Fitting a nanobody to a DUF5615 domain-containing protein

How do you grip a surface where greasy side chains sit right beside charged ones? Covering a hydrophobic patch pays, but taking water away from a charge costs energy unless a partner replaces it. That is the problem at this site, made of helix, strand and loop, on a bacterial DUF5615 domain-containing protein.

Here is the target: MKIRFQADVDLNHIIVKATLRRESLIDFQSAQTANLDSLSDLEVLAVAARLGRVLVSHDRKTMPLNFSEFITQTRSSGVIIIPQNISIRAAVEDIVLIWEASEAEEWINRIHILPL

And here is our starting binder, a nanobody: QLQLVETGGGLVKPGGSLRLSCVVSGFTLSDYNMAWVRQAPGKELEWVSTIINKIDLTDYEDSVRGRFTISTDNAKNTLYLQMSSLKPEDTAVYYCARTEISSINNIEYFGPWGQGTQVTVSS

Predicted starting complex, target first:
């Protein structure tokens, strides 16, 4: 199955737009469309898991810890962390490569911090 | 009684290597998230590295990435920090600590702590 992505509220929307411009077949849902405003990290993880989407977030410090607790009780479709210190171009290149080179099944209960 | 004991510090020349150990008693190390934190003279505490065993994740402060490796030996209940390519700016007291997060306020808390081990990198 192809990966479907979910943007967290804190994700720079330019990354989402540039990813879709680079590869229009990618399904990358905005935080607004998923109504993620005002949700906690655990609630955001729950929404992404229910939708079968890989969560994409800038939260390098707290999301991995919350994810580790979340997966003790609930199956996650995965998480990608984009540190603030990598360029938008590098982030987009890595997201497109992940979409091209891996399957959604490989991301179950998996978290990765970019760059690749 | 919870106890964390750091060892393996010392004086080393730039470019050298050290391996820090943190022997844990009173809890099973693999059940918790563990971190290394350091404090240079006159500076605030600086996070160095975290290991989250449940999700097979290690992470590092950018200045040490590629030079430091956090690991565990669960049979010995021991946390390690392998340091290589050491620089004078790595001079600090290094602490191991248990870490956890409150999902209510997303604040990471550290503790209990060890007493620390001194690392000095000097030519």
């Amino acid at each position: 199955m192809k990966i479907r992505f979910q943007a967290d509220v804190d994700l720079n929307h330019i990354i989402v737009k540039a990813t879709l411009r680079r590869e229009s077949l990618i399904d990358f849902q905005s935080a607004q469309t998923a109504n993620l405003d005002s949700l906690s990290d655990l609630e955001v993880l729950a929404v992404a898991a229910r939708l079968g989407r890989v969560l994409v977030s800038h939260d390098r410090k707290t999301m991995p810890l919350n994810f580790s607790e979340f997966i003790t009780q609930t199956r996650s479709s995965g998480v990608i962390i984009i540190p603030q210190n990598i360029s938008i171009r590098a982030a987009v290149e890595d997201i497109v490569l992940i979409w091209e080179a891996s399957e959604a099944e490989e991301w179950i209960n998996r978290i990765h911090i970019l760059p690749l | 009684q919870l106890q964390l004991v750091e060892t393996g510090g010392g004086l080393v020349k730039p470019g050298g290597s050290l391996r820090l150990s943190c022997v844990v008693s009173g809890f099973t190390l693999s059940d918790y998230n563990m971190a290394w934190v350091r404090q240079a003279p006159g500076k605030e505490l600086e996070w160095v590295s975290t290991i989250i065993n449940k999700i097979d994740l290690t992470d590092y402060e950018d200045s040490v990435r590629g030079r430091f490796t956090i690991s565990t030996d669960n049979a010995k209940n021991t946390l390690y920090l392998q340091m290589s390519s050491l620089k004078p700016e790595d001079t600090a007291v290094y602490y191991c600590a248990r870490t956890e997060i409150s999902s209510i306020n997303n604040i990471e808390y550290f503790g209990p702590w060890g007493q620390g081990t001194q690392v000095t990198v000097s030519s």

Every structure and every shift in binding comes from a model's prediction of the interface, and none is measured. We number residues sequentially along each chain, without an antibody scheme. Each variant changes the binder and is compared with its parent, the best design so far, which we call the current lead.

1. We begin with I101V in CDR3, where isoleucine rests against the target's T62, L65 and N66. The variant is predicted to engage the target about as strongly as the current lead, which stays in place. Valine keeps T62 and L65 but lets go of N66, and the binder's S103 leaves the target's L42, so those lost contacts seem to matter little.

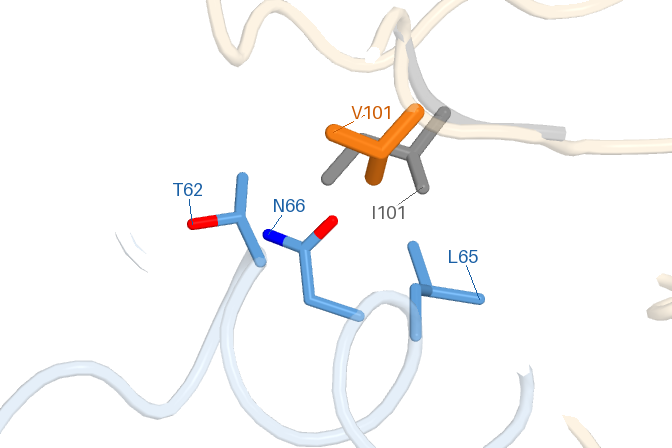
I101V beside target T62, L65 and N66, with the old side chain gray, the new one orange and target residues blue. Only one of the repeated predictions is pictured each time, with dashes for its possible hydrogen bonds; only those that persist from model to model count as bonds in the text.

2. Next is I52L in CDR2, where isoleucine touches the target's P64 and L65. The binder's predicted hold is weaker. The model cannot place this variant reliably, but since the two side chains are isomers, we may suspect shape.

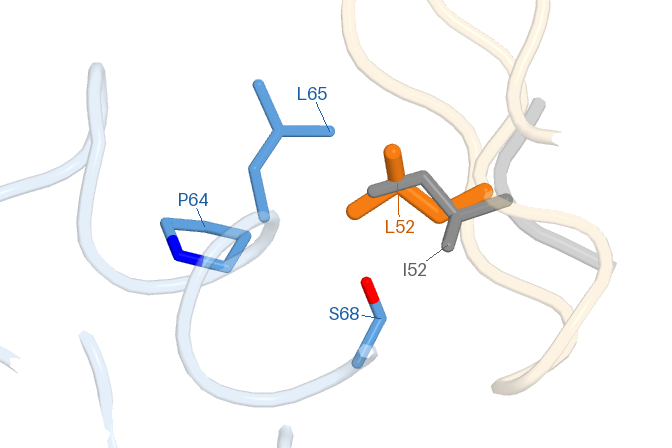
I52L near target P64, L65 and S68.

3. I55N alters a CDR2 residue nestled among the target's P64, F67, S68, I71 and I111. The change greatly decreases predicted affinity. No dependable structure emerges; a polar amide is probably a poor match for such hydrophobic neighbors.

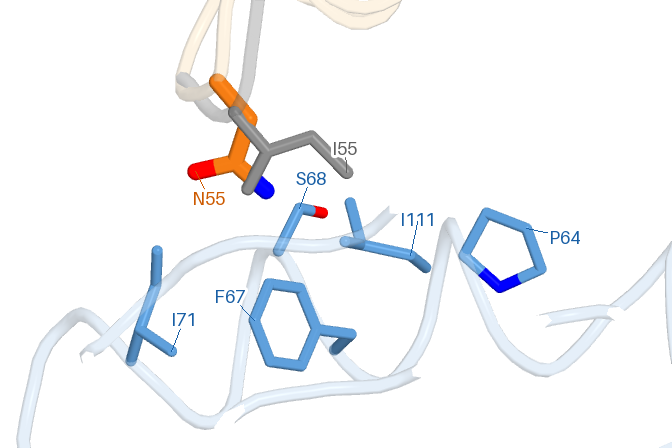
I55N laid onto the earlier design's pose, with target P64, F67, S68, I71 and I111.

4. Next door, K54R replaces a lysine that forms a salt bridge with the target's E69 and leans on T72. The model suggests this makes the binder more potent, and the variant becomes the current lead. Arginine keeps those partners, reaches I71, and hydrogen bonds to the side chain and backbone of S68. Its broad guanidinium group likely serves more neighbors than lysine's amine can.

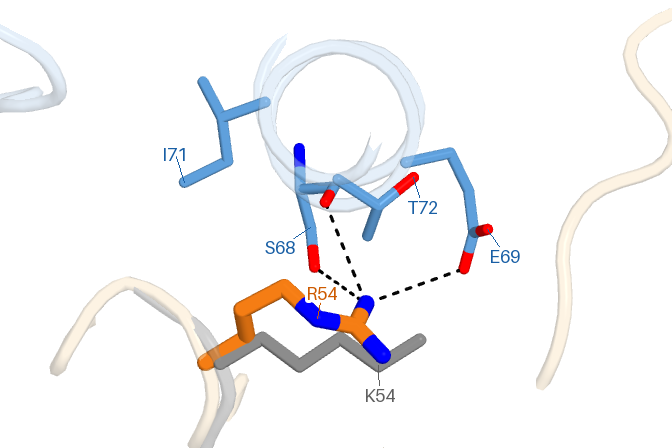
K54R with target S68, E69, I71 and T72.

5. I101E puts an acid where isoleucine meets the target's T62, L65 and N66. This variant is predicted to engage the target far less strongly than the current lead. Its placement is uncertain, but with valine tolerated here, the likely cost is burying a charge against L65.

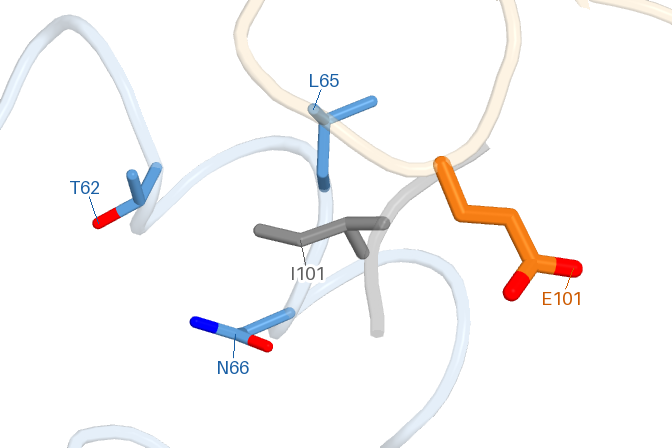
I101E with target T62, L65 and N66.

6. Now take L57F in CDR2, where leucine lies on the target's P64 and I113. The binder's computed hold is stronger, and we carry the change forward. Phenylalanine retains these contacts and adds I111, so the larger ring appears to cover more of the hydrophobic surface between helix and strand.

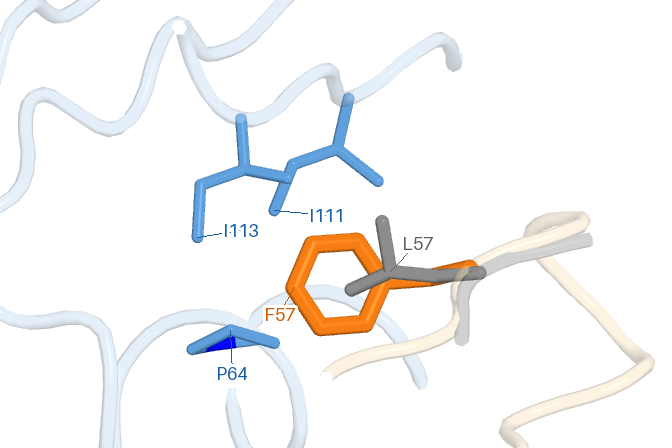
L57F with target P64, I111 and I113.

7. With F57 in place, R54K removes the arginine that hydrogen bonds to the target's S68 and lies along I71 and T72. The change decreases predicted affinity. Lysine only grazes S68 and T72, which suggests that arginine's hydrogen bonds and packing matter.

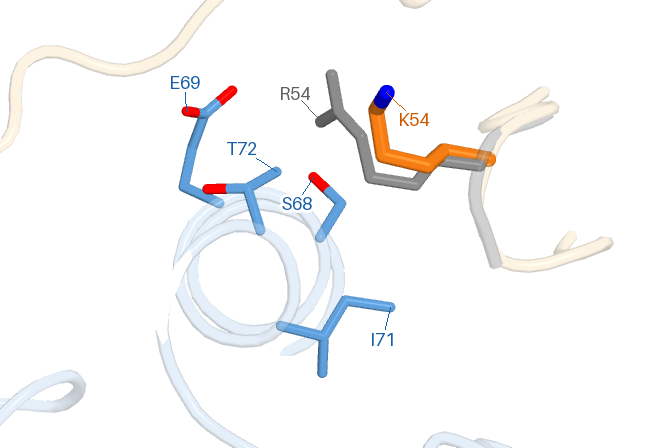
R54K with target S68, E69, I71 and T72.

8. D59Y replaces a CDR2 aspartate that makes a salt bridge with R60, in a loop of the target. This is expected to render the binder far less potent. We have no trustworthy structure to inspect, but a bulky, neutral tyrosine cannot supply that charge pairing, a plausible reason for the drop.

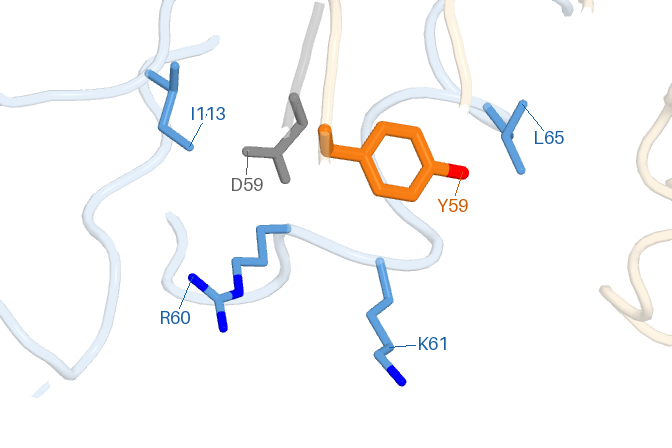
D59Y with target R60, K61, L65 and I113.

9. I52F sets a ring where isoleucine touches the target's P64 and L65. The variant engages the target far less strongly in the prediction. The model settles on no clear arrangement; perhaps there is too little room here for the ring that suits position 57.

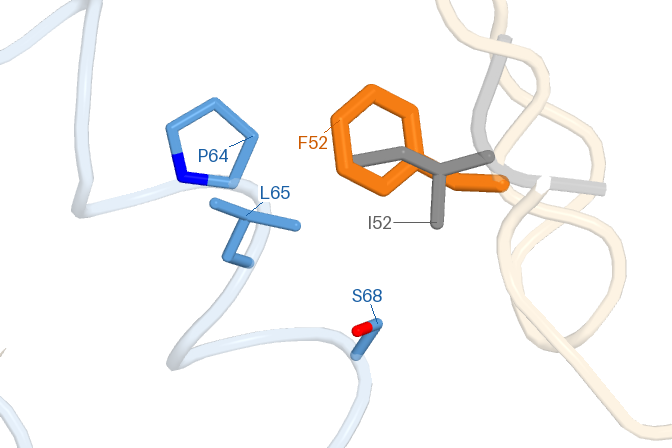
I52F with target P64, L65 and S68.

10. F57D exchanges the ring covering the target's P64, I111 and I113 for aspartate. The binder's modelled hold is much weaker. Its new contacts cannot be read with confidence, but a short, charged side chain presumably forfeits the hydrophobic packing that both leucine and phenylalanine provide.

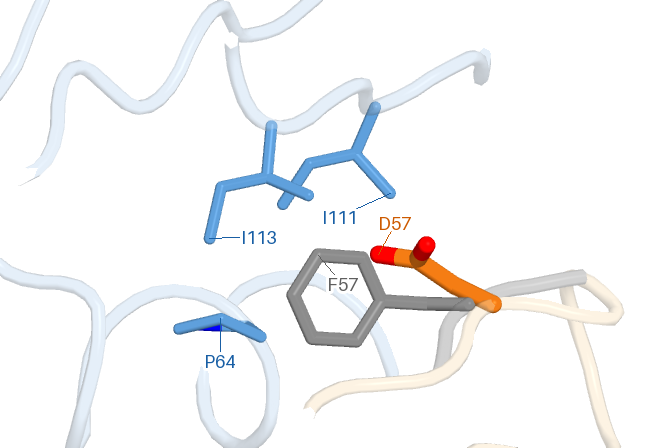
F57D laid onto the earlier design's pose, with target P64, I111 and I113.

11. I55V trims one carbon from the isoleucine among the target's P64, F67, S68, I71 and I111. The change increases predicted affinity and joins the current lead. Valine touches only F67, I71 and I111, so the contacts alone do not explain the gain. It may fit more comfortably while, unlike asparagine, staying hydrophobic.

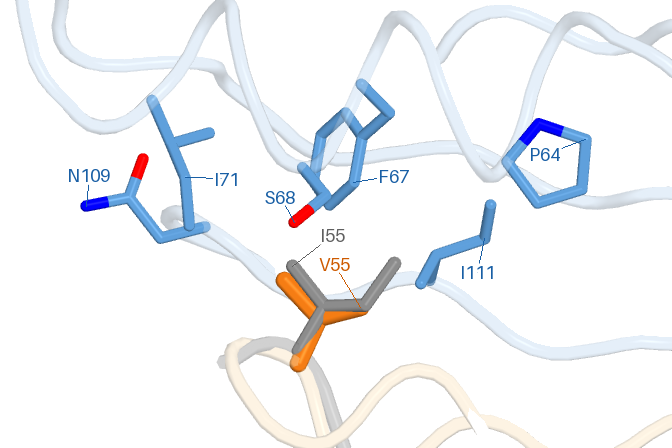
I55V with target P64, F67, S68, I71, N109 and I111.

12. E100D shortens a CDR3 glutamate that has no consistent contact with the target. The model rates this binder far less potent than the current lead. Aspartate finds no regular partner either, but other contacts shift: the binder's N33, R54 and I101 lose the target's L65, E69 and T62, respectively, while its I104 meets the target's K61 and L65. Glutamate may therefore help set the shape of the loop.

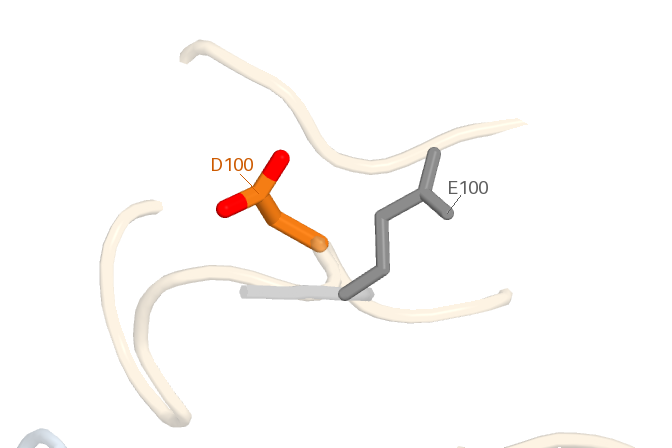
E100D, with no target residue close enough to draw.

13. We return to R54K, now beside V55, where arginine hydrogen bonds to the target's S68, pairs with E69 and touches I71 and T72. The variant is predicted to engage the target less strongly than the current lead. Lysine keeps only T72, suggesting again that positive charge alone does not replace arginine.

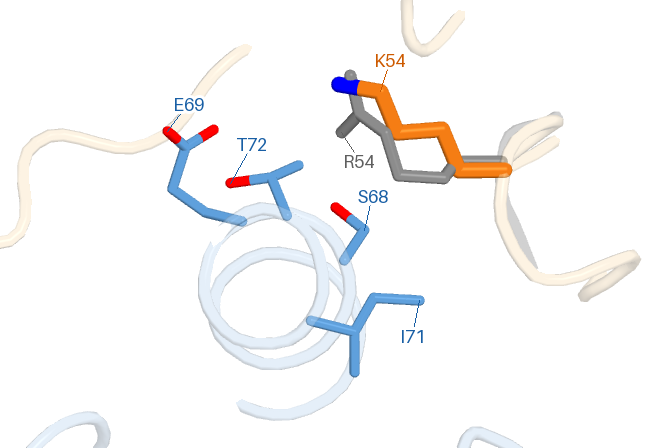
R54K with target S68, E69, I71 and T72.

14. We also revisit I52L, with isoleucine still against the target's P64 and L65. The binder's predicted hold is weaker. Leucine keeps those contacts, and the binder's N33 gains a hydrogen bond to the target's S68, but the binder's R54 loses the target's I71 and S68 backbone. Different branching may nudge that arginine out of position.

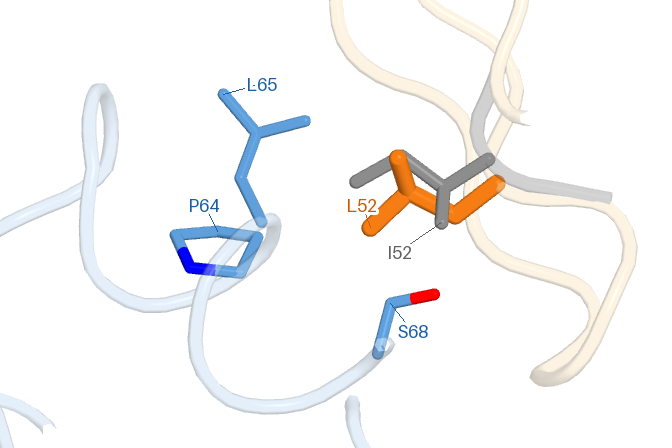
I52L with target P64, L65 and S68.

15. I101P brings proline to the position touching the target's T62, L65 and N66. The change sharply decreases computed affinity. Proline just brushes L65, and the binder's N33, R54 and N106 lose interactions with the target's L65, E69 and T62, respectively. Its constrained backbone probably distorts CDR3.

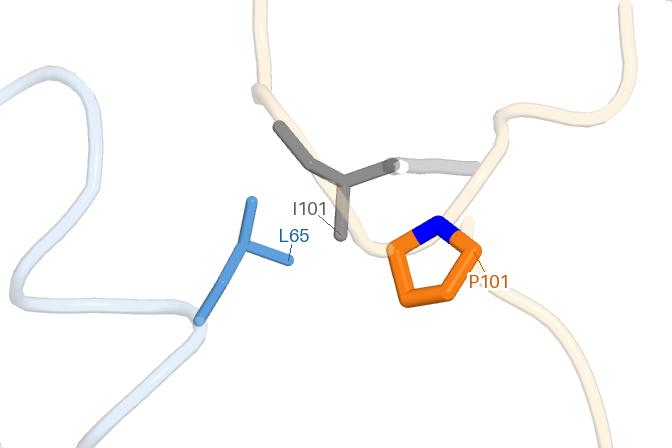
I101P with target L65, the old binder laid onto the new pose.

16. E108G removes a CDR3 side chain that forms a salt bridge with the target's K61 and rests on L65. This is predicted to leave the binder much less potent. Glycine hardly reaches the target's T62, and the binder's N106 loses its hydrogen bonds to T62 and N66. The missing charge, a floppier loop or both could be responsible.

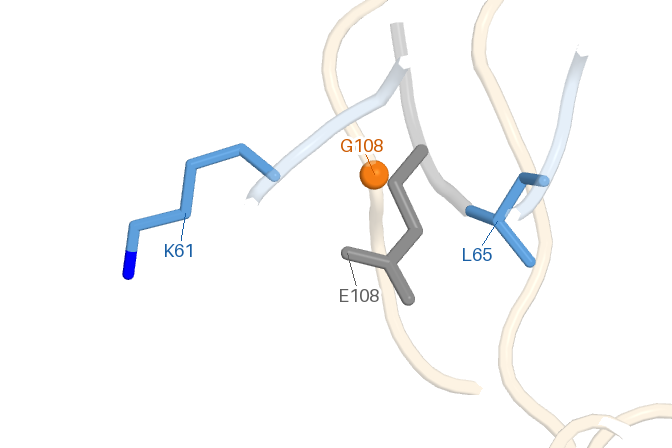
E108G with target K61 and L65.

17. N106Q lengthens a CDR3 asparagine that hydrogen bonds to the target's D41, T62 and N66. The variant is predicted to engage the target more strongly and becomes the current lead. Glutamine itself makes no lasting contact. Instead, the binder's N105 settles against the target's T62 and hydrogen bonds to N66. A rearranged loop may help, though the contacts do not clearly explain the gain.

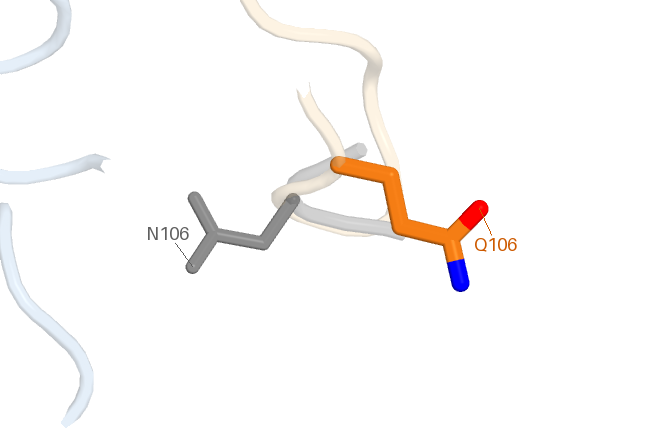
N106Q, the old binder laid onto the new pose, with no target residue close enough to draw.

The best design overall is thus K54R+I55V+L57F+N106Q, predicted to bind far better than the start, with a confidently modelled interface.

Its sequence is: QLQLVETGGGLVKPGGSLRLSCVVSGFTLSDYNMAWVRQAPGKELEWVSTIINRVDFTDYEDSVRGRFTISTDNAKNTLYLQMSSLKPEDTAVYYCARTEISSINQIEYFGPWGQGTQVTVSS

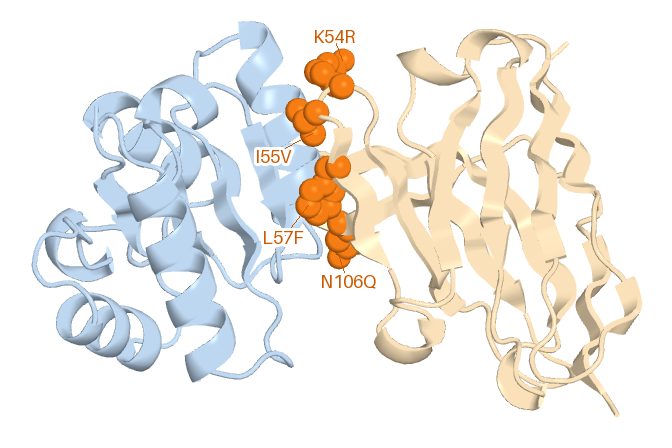
The whole final complex, with the target pale blue, the binder pale orange and side chains that differ from the start as orange spheres.

So what does this target want? The predictions favor a closely fitted hydrophobic face on the binder's CDR2: isoleucine at 52 against the target's P64 and L65, a compact valine at 55 against F67, I71 and I111, and an aromatic ring at 57 across P64, I111 and I113. Around that face, they favor arginine at 54, hydrogen bonding to the target's S68, and aspartate at 59, pairing with its R60.

In CDR3, they favor isoleucine or valine at 101 against the target's T62 and L65, with glutamine at 106 and glutamate at 100 and 108. Those last three positions may act through loop shape, since none has a steady target contact in the final model, although the binder's E108 pairs with the target's K61 in earlier ones. The predictions argue against polar or charged side chains on the hydrophobic patch, leucine or a ring at 52, giving up the acid at 59, and proline at 101 or glycine at 108.